# Side-chain swaps in an antibody Fv against a DUF3349 protein

The target is a DUF3349 domain-containing protein from Nostocales.

Target sequence: MTTEGTPVNIPQTALAALVDVFVQKGHPPQYAEAMATSIIFQTDLDLRNAQIANLLGWLKQEHNDIYPSALDVVGKTSEEFERRVQEG

Starting Fv, numbered sequentially along each chain: VH: EVQLVESGAEVKKPGSSVKVSCKASGDVFSVFTTSWVRQAPGQGLEWMGGITPLIGLINYAQKFQGRVTITADESTSTAYMELSSLRSEDTAVYYCARDWWPPDPSKVYAHGMDVWGQGTTVTVSS VL: QSALTQPASVSGSLGQSVTISCTGSSSDDLLYLGFSWYQQHPGKAPNLMIYDTNRASGVSNRFSGSKSGNTASLTISGLQAEDEADYYCSSKLLFNSSVFGGGTKLTVL

In silico complex, binder last:
């Protein structure tokens, strides 16, 4: 398993290892491949969201005058990201 | 299939602490978030915090920050929640739940707590 | 008060449809990144019904979810007596936490 903070460019061998974990738990290979891909994607998303949250917390404390605008940008970016991922 | 089994009921005095365990079986533990959700008698569900062991990510609801500690032991597939400085209003059923996402990376933010423990009743009284 | 607002109760007759709303605050501090719905019968743990707009495994197609902006909706069609329960929405927040709505008691008349 990779260490925390590893970006979405995790080597293909890590993906194969995750697939094997789910297959060994009895999942069909197609499910295992989809889940392993989702884990890599969702883990990276969770770590990036934690970094954004830390930045927003600092902005709220130290630069409250621009915090609402920053929050709006993050919200719009998240909506566009969701749309692009769903379209493939 | 996936199951979460929690530790038994607890009766505690004000000012003490409680530690509830949640043992997972049937699927991969460390890759999903284990959340803790409580429900006081006659009240709604209240998220307390969660842990994703694979990446060491731990989050707490602001209300519980400073009183709650959530940990995990990957070797036993067990999560723990410890609530300190107990008060009578902490009397509740405490659930652990697996926050799962679908095996479809195109479904961004599609999360749900798909497996729940049976609940641990914690009673805080003099 | 909860950051997700649900009606305290809704009612409907057998065979009819009801919709339960769940609205996130427009507060500067909260960004809602997804919604889920849970059914809870008395004395039991909650049961996942909807994640985002998808039905959980084994959930009847009488249950459907939708969202628009910061509002999620759960629609139950063809009401049956067994649908009488408490219903909660939940959302994942940007700050890597979650929140539950206050809950809605559904009464089937």

Every structure and binding outcome here is a prediction, with no affinity measurement behind it.

## 1. Heavy-chain 27 and 32, light-chain 94

The first variant has glycine in place of heavy-chain Asp27, histidine in place of heavy-chain Phe32 and valine in place of light-chain Leu94. On the target, the aspartate hydrogen-bonds to His27, the phenylalanine rests on Met35, and the leucine touches Asn49 and Val74.

It ranks far worse than the start, with no reliably modelled complex. Losing a hydrogen bond while shrinking hydrophobic side chains could explain this, but the swaps cannot be separated.

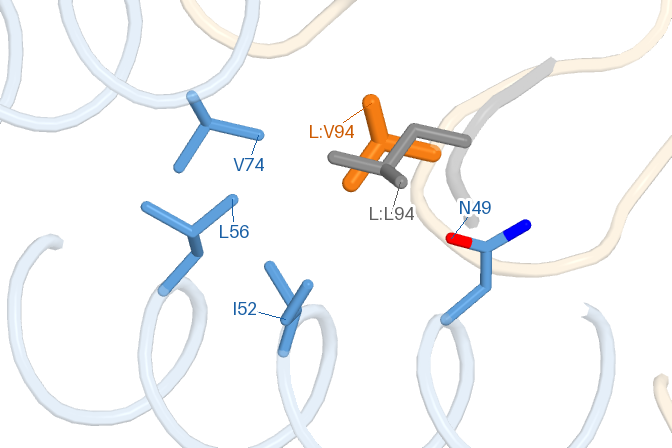
Valine (orange) in place of light-chain Leu94 (gray), with target Asn49, Ile52, Leu56 and Val74 (blue). Each close-up shows one of several predicted models, with close polar atoms joined by dashes; the discussion ignores those that don't recur across predictions.

## 2. Heavy-chain 31

Isoleucine goes in place of heavy-chain Val31, which lies against target Ile39.

Predicted binding is weaker. The pose is uncertain, but there may be little room for an extra carbon against this helix.

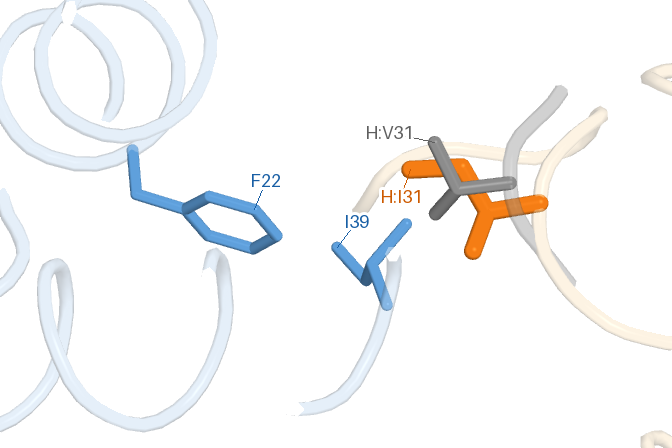
Isoleucine in place of heavy-chain Val31, with target Phe22 and Ile39.

## 3. Heavy-chain 104

In CDR-H3, histidine goes in place of heavy-chain Asp104, whose backbone hydrogen-bonds to target Ser38.

Computed binding goes down sharply, and no dependable pose emerges. A backbone contact alone does not explain why the side chain matters.

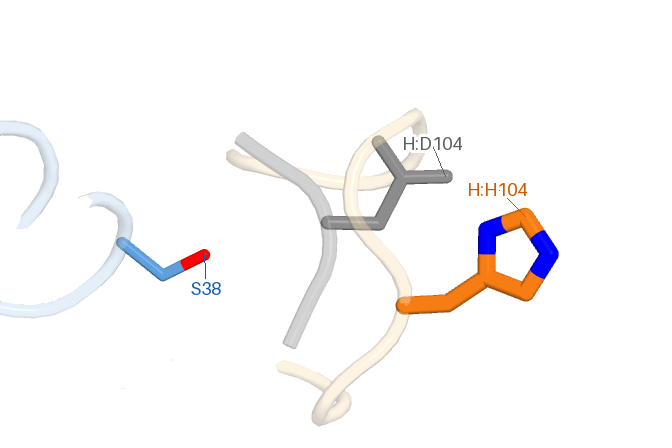
Histidine in place of heavy-chain Asp104, overlaid on the earlier pose beside target Ser38.

## 4. Light-chain 31

This variant has isoleucine in place of light-chain Leu31, a CDR-L1 residue covering target Leu71, Val74 and Gly75.

It is a better predicted binder and becomes the working design. Isoleucine covers the same patch, while heavy-chain Pro105 gains contact with target Phe41, and light-chain Asn96 with target Asp46. Branching nearer the backbone may suit the shallow helical surface at the glycine.

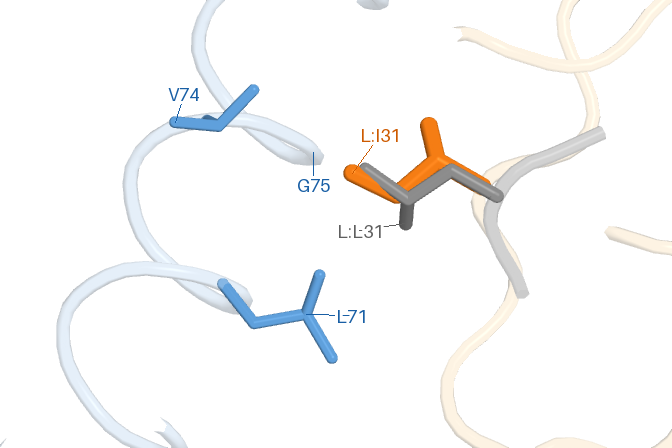
Isoleucine in place of light-chain Leu31, with target Leu71, Val74 and Gly75.

## 5. Heavy-chain 57, 101 and 111

The heavy chain takes asparagine in place of Leu57, tyrosine in place of Trp101 and aspartate in place of His111. On the target, the leucine grazes Asp46 and Ala50, the tryptophan covers Ser38, Ile39 and Gln42, and the histidine hydrogen-bonds to Gln42.

The predicted effect is strongly negative. No trustworthy pose results, though burying new polar groups is a plausible shared cost.

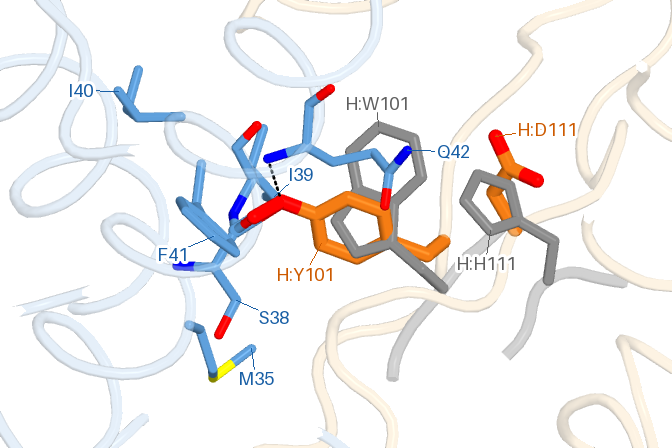
Tyrosine and aspartate in place of heavy-chain Trp101 and His111, with target Met35 and Ser38 through Gln42.

## 6. Heavy-chain 104

Leucine goes in place of heavy-chain Asp104, which bonds through its backbone to target Ser38.

The variant ranks far below the working design and cannot be placed with confidence. Leucine branches much as aspartate does, so shape alone seems insufficient.

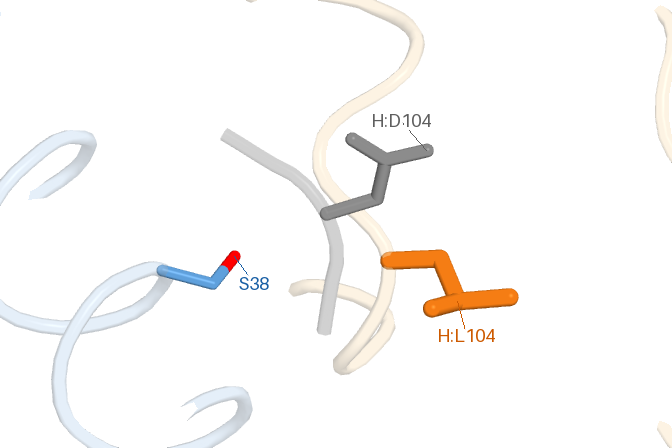
Leucine in place of heavy-chain Asp104, with target Ser38.

## 7. Heavy-chain 104

Next is arginine in place of heavy-chain Asp104, at the same backbone contact with target Ser38.

Predicted binding is much weaker, again without a reliable pose. With aromatic, aliphatic and basic replacements all costly, the short, acidic aspartate may be helping to hold the loop's shape.

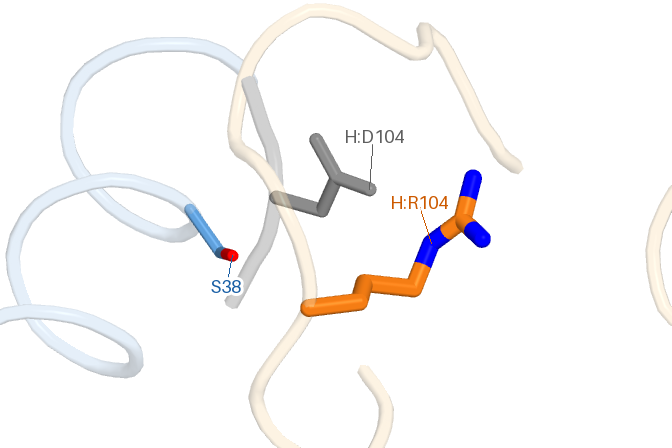
Arginine in place of heavy-chain Asp104, with target Ser38.

## 8. Heavy-chain 101

Phenylalanine goes in place of heavy-chain Trp101, whose ring lies across target Ser38, Ile39 and Gln42.

Computed binding goes up, and the swap joins the working design. Phenylalanine keeps those contacts and adds target Met35, although light-chain Lys92 loses its salt bridge to target Asp46. The smaller, wholly nonpolar ring probably settles more snugly against the helix.

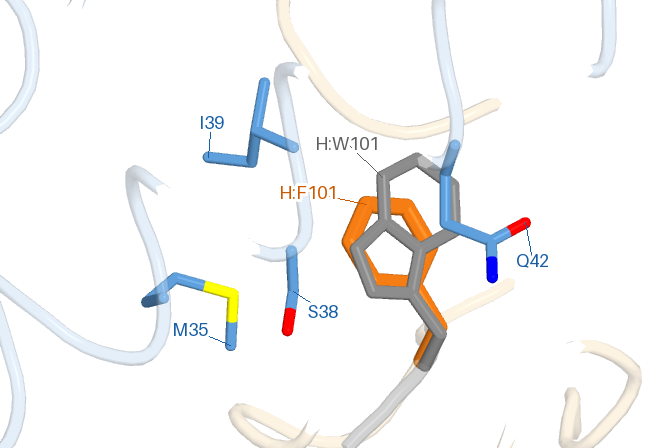
Phenylalanine in place of heavy-chain Trp101, with target Met35, Ser38, Ile39 and Gln42.

## 9. Heavy-chain 101 and 105, light-chain 94

This variant combines tyrosine in place of heavy-chain Phe101, glutamine in place of heavy-chain Pro105 and tyrosine in place of light-chain Leu94. On the target, the phenylalanine holds the patch around Ile39, the proline meets Thr37 and Phe41, and the leucine meets Asn49 and Val74.

It is a far poorer predicted binder, with no settled pose. Both variants with heavy-chain Tyr101 fare badly, hinting at an unwelcome hydroxyl, but neither isolates it. A looser CDR-H3 or a crowded CDR-L3 could also be responsible.

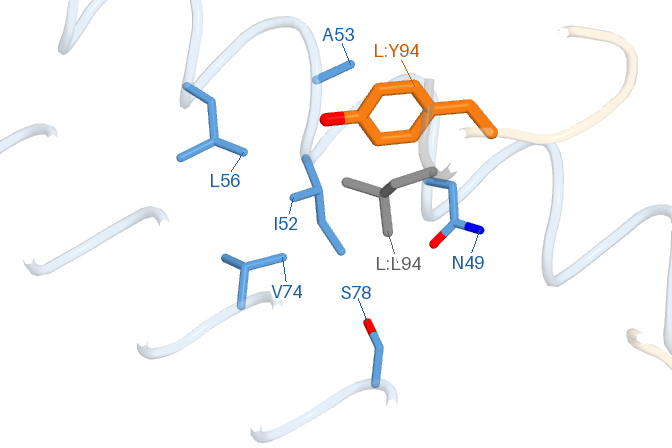
Tyrosine in place of light-chain Leu94, overlaid on the earlier pose near target Asn49, Ile52, Ala53 and Val74.

## 10. Heavy-chain 31, light-chain 33 and 95

Alanine goes in place of heavy-chain Val31, glutamate in place of light-chain Leu33 and tryptophan in place of light-chain Phe95. On the target, the valine touches Ile39, the leucine brushes Asn49, Ser78 and Glu82, and the phenylalanine rests on Ala53 and Leu56.

The predicted effect is positive, and all three swaps carry forward. Alanine still touches target Ile39, glutamate hydrogen-bonds to target Asn49 and Ser78, and tryptophan extends the old ring's coverage to target Leu71.

Nearby, heavy-chain Tyr109 gains a hydrogen bond to target Ser78, and light-chain Leu94 shifts from target Val74 to Ile52 and Ala53. Heavy-chain Val28 leaves target Val21, and light-chain Asp29 loses its salt bridge to target Lys60. Giving polar groups a partner and covering more hydrophobic surface may both help, though no single swap can be credited.

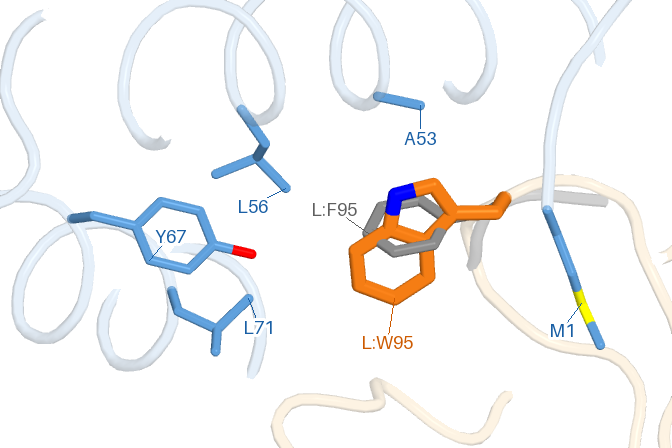
Tryptophan in place of light-chain Phe95, with target Met1, Ala53, Leu56, Tyr67 and Leu71.

## 11. Heavy-chain 57 and 58, light-chain 97

The swaps are glycine in place of heavy-chain Leu57, tyrosine in place of heavy-chain Ile58 and aspartate in place of light-chain Ser97. In the working design, these positions meet the target's N-terminal segment at Pro7, Glu4 and Met1 respectively, the isoleucine also pairing backbones with Glu4.

Computed binding drops steeply, leaving no credible pose. Together the swaps may loosen the hold on that segment.

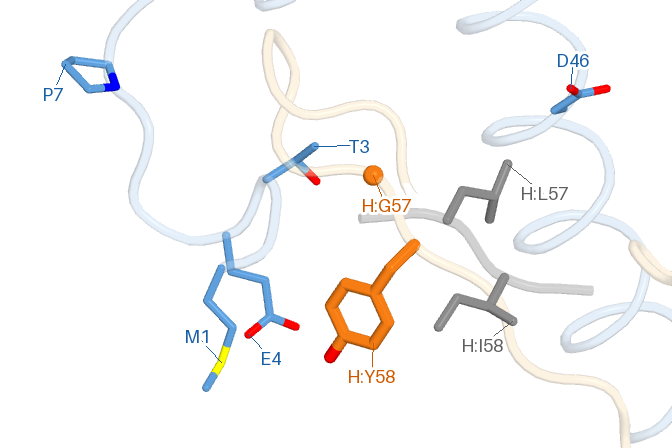
Glycine and tyrosine in place of heavy-chain Leu57 and Ile58, with target Thr3, Glu4, Pro7 and Asp46.

## 12. Light-chain 96

Lysine goes in place of light-chain Asn96, which sits against target Asp46 and hydrogen-bonds to its backbone.

This variant ranks much worse. Lysine still touches the aspartate but loses the hydrogen bond and forms no salt bridge. Heavy-chain Tyr109 also loses a hydrogen bond to target Ser78, while light-chain Asp29 regains its salt bridge to target Lys60 and touches target Tyr67. A short, well-placed amide appears to matter more here than opposite charge.

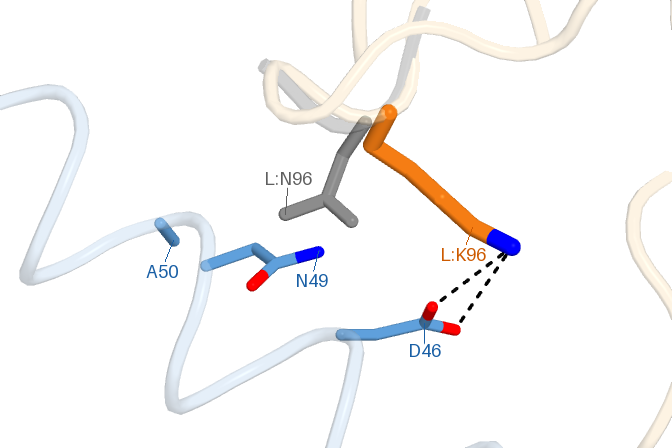
Lysine in place of light-chain Asn96, with target Asp46, Asn49 and Ala50.

## 13. Heavy-chain 54, 56 and 58

CDR-H2 takes valine in place of heavy-chain Leu54, aspartate in place of Gly56 and alanine in place of Ile58. On the target, the leucine contacts Ile10, the glycine skims Glu4 through Pro7, and the isoleucine pairs with Glu4.

Predicted binding is far weaker. Valine only grazes target Thr43, and the other new residues make no lasting contact. Heavy-chain Leu57 picks up target Asp46, but heavy-chain Tyr109 loses contacts with target Leu45 and Ser78, and light-chain Leu94 with target Ala53. One possibility is that the loop needs glycine's backbone freedom to lie alongside the target's N-terminal segment.

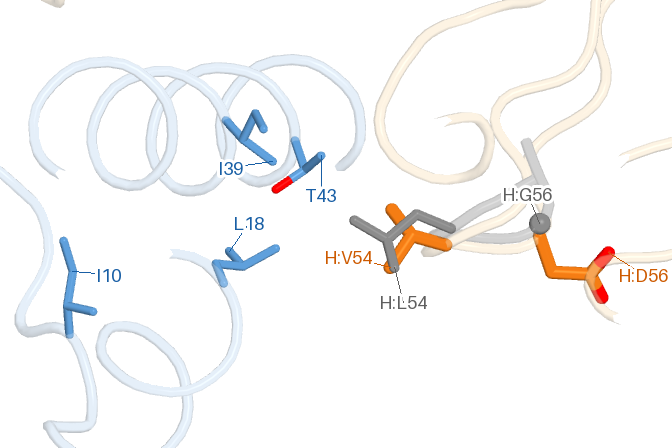
Valine and aspartate in place of heavy-chain Leu54 and Gly56, with target Ile10, Leu18, Ile39 and Thr43.

## 14. Heavy-chain 101 and 106, light-chain 97

Here glycine goes in place of heavy-chain Phe101, methionine in place of heavy-chain Ser106 and arginine in place of light-chain Ser97. On the target, the ring covers Met35, Ser38, Ile39 and Gln42, the heavy-chain serine brushes Val85 and Gln86, and the light-chain serine touches Met1.

The result is a much poorer predicted binder of uncertain pose. Removing the ring is a likely cost, although the two bulkier newcomers may contribute.

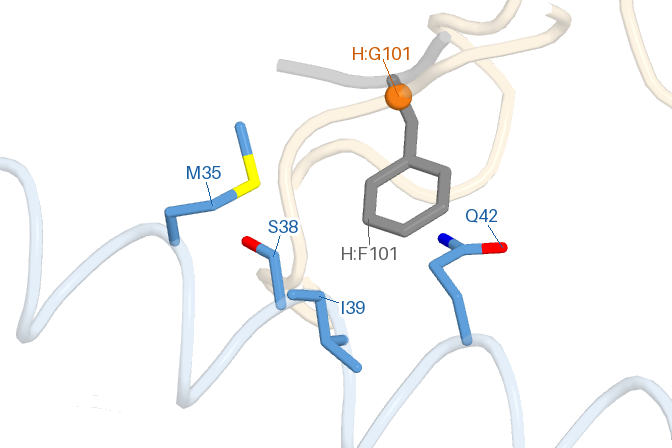
Glycine in place of heavy-chain Phe101, overlaid on the earlier pose with target Met35, Ser38, Ile39 and Gln42.

## 15. Heavy-chain 58

Glutamate goes in place of heavy-chain Ile58, which lies against target Glu4 and shares a backbone hydrogen bond with it.

Computed binding is essentially unchanged, and the working design keeps isoleucine. Glutamate makes no persistent target contact, so this pairing seems dispensable. Its loss alone probably does not explain variants 11 and 13.

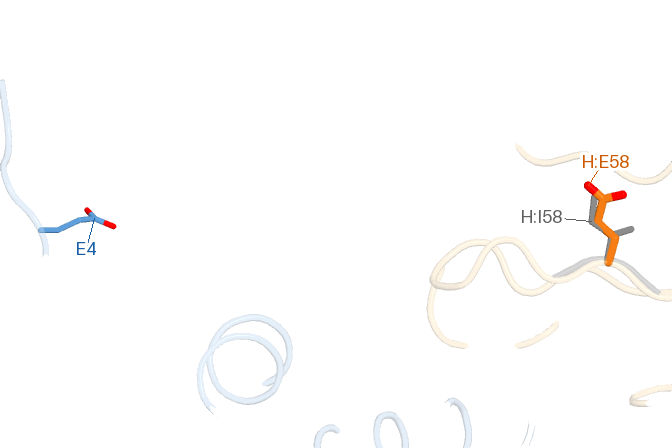
Glutamate in place of heavy-chain Ile58, with target Glu4.

## 16. Light-chain 98

Threonine goes in place of light-chain Ser98, which has no stable contact with the target.

The variant ranks worse. Threonine makes no stable contact either, and heavy-chain Val108 gains one with target Val85, so the contacts do not explain the decline.

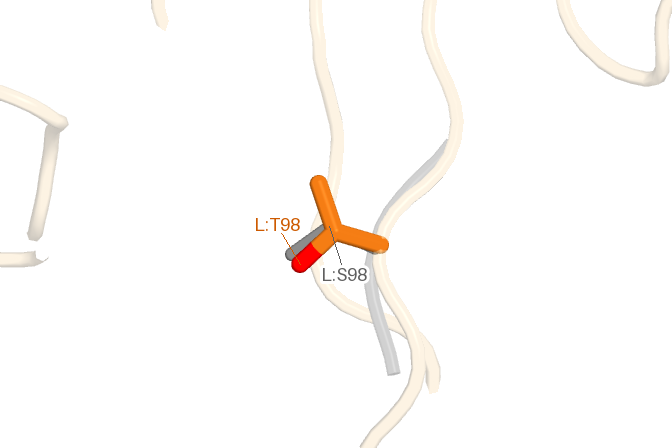
Threonine in place of light-chain Ser98, with no target residue close enough to show.

## What the target wants

The best design is variant 10, which ranks far better than the start. It carries heavy-chain Ala31 and Phe101 with light-chain Ile31, Glu33 and Trp95.

Final Fv: VH: EVQLVESGAEVKKPGSSVKVSCKASGDVFSAFTTSWVRQAPGQGLEWMGGITPLIGLINYAQKFQGRVTITADESTSTAYMELSSLRSEDTAVYYCARDWFPPDPSKVYAHGMDVWGQGTTVTVSS VL: QSALTQPASVSGSLGQSVTISCTGSSSDDLIYEGFSWYQQHPGKAPNLMIYDTNRASGVSNRFSGSKSGNTASLTISGLQAEDEADYYCSSKLLWNSSVFGGGTKLTVL

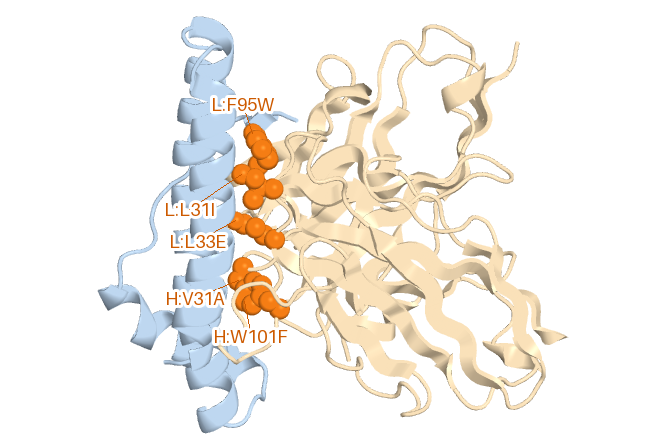
The final complex, with the target pale blue, the binder pale orange and side chains changed from the start as orange spheres.

The predictions favor close packing on the target helix around Met35, Ser38, Ile39 and Gln42. In the heavy chain, that means phenylalanine over tryptophan at 101, aspartate at 104 and a small side chain at 31. Heavy-chain Tyr109 spans target Leu45, Ser78 and Glu82, while hydrophobic heavy-chain Leu54 and Ile55 meet target Ile10.

In the light chain, they favor hydrophobic Ile31, Leu94 and Trp95 against the target surface formed by Ala53, Leu56, Leu71 and Val74. Beside these, light-chain Glu33 and Asn96 supply hydrogen bonds to target Asn49, Ser78 and the Asp46 backbone. The alanine, glutamate and tryptophan swaps are supported only as a group.

Single swaps argue against histidine, leucine or arginine at heavy-chain 104, isoleucine at heavy-chain 31, lysine at light-chain 96 and threonine at light-chain 98. Less directly, the predictions also disfavor tyrosine or glycine at heavy-chain 101 and changing several CDR-H2 residues at once.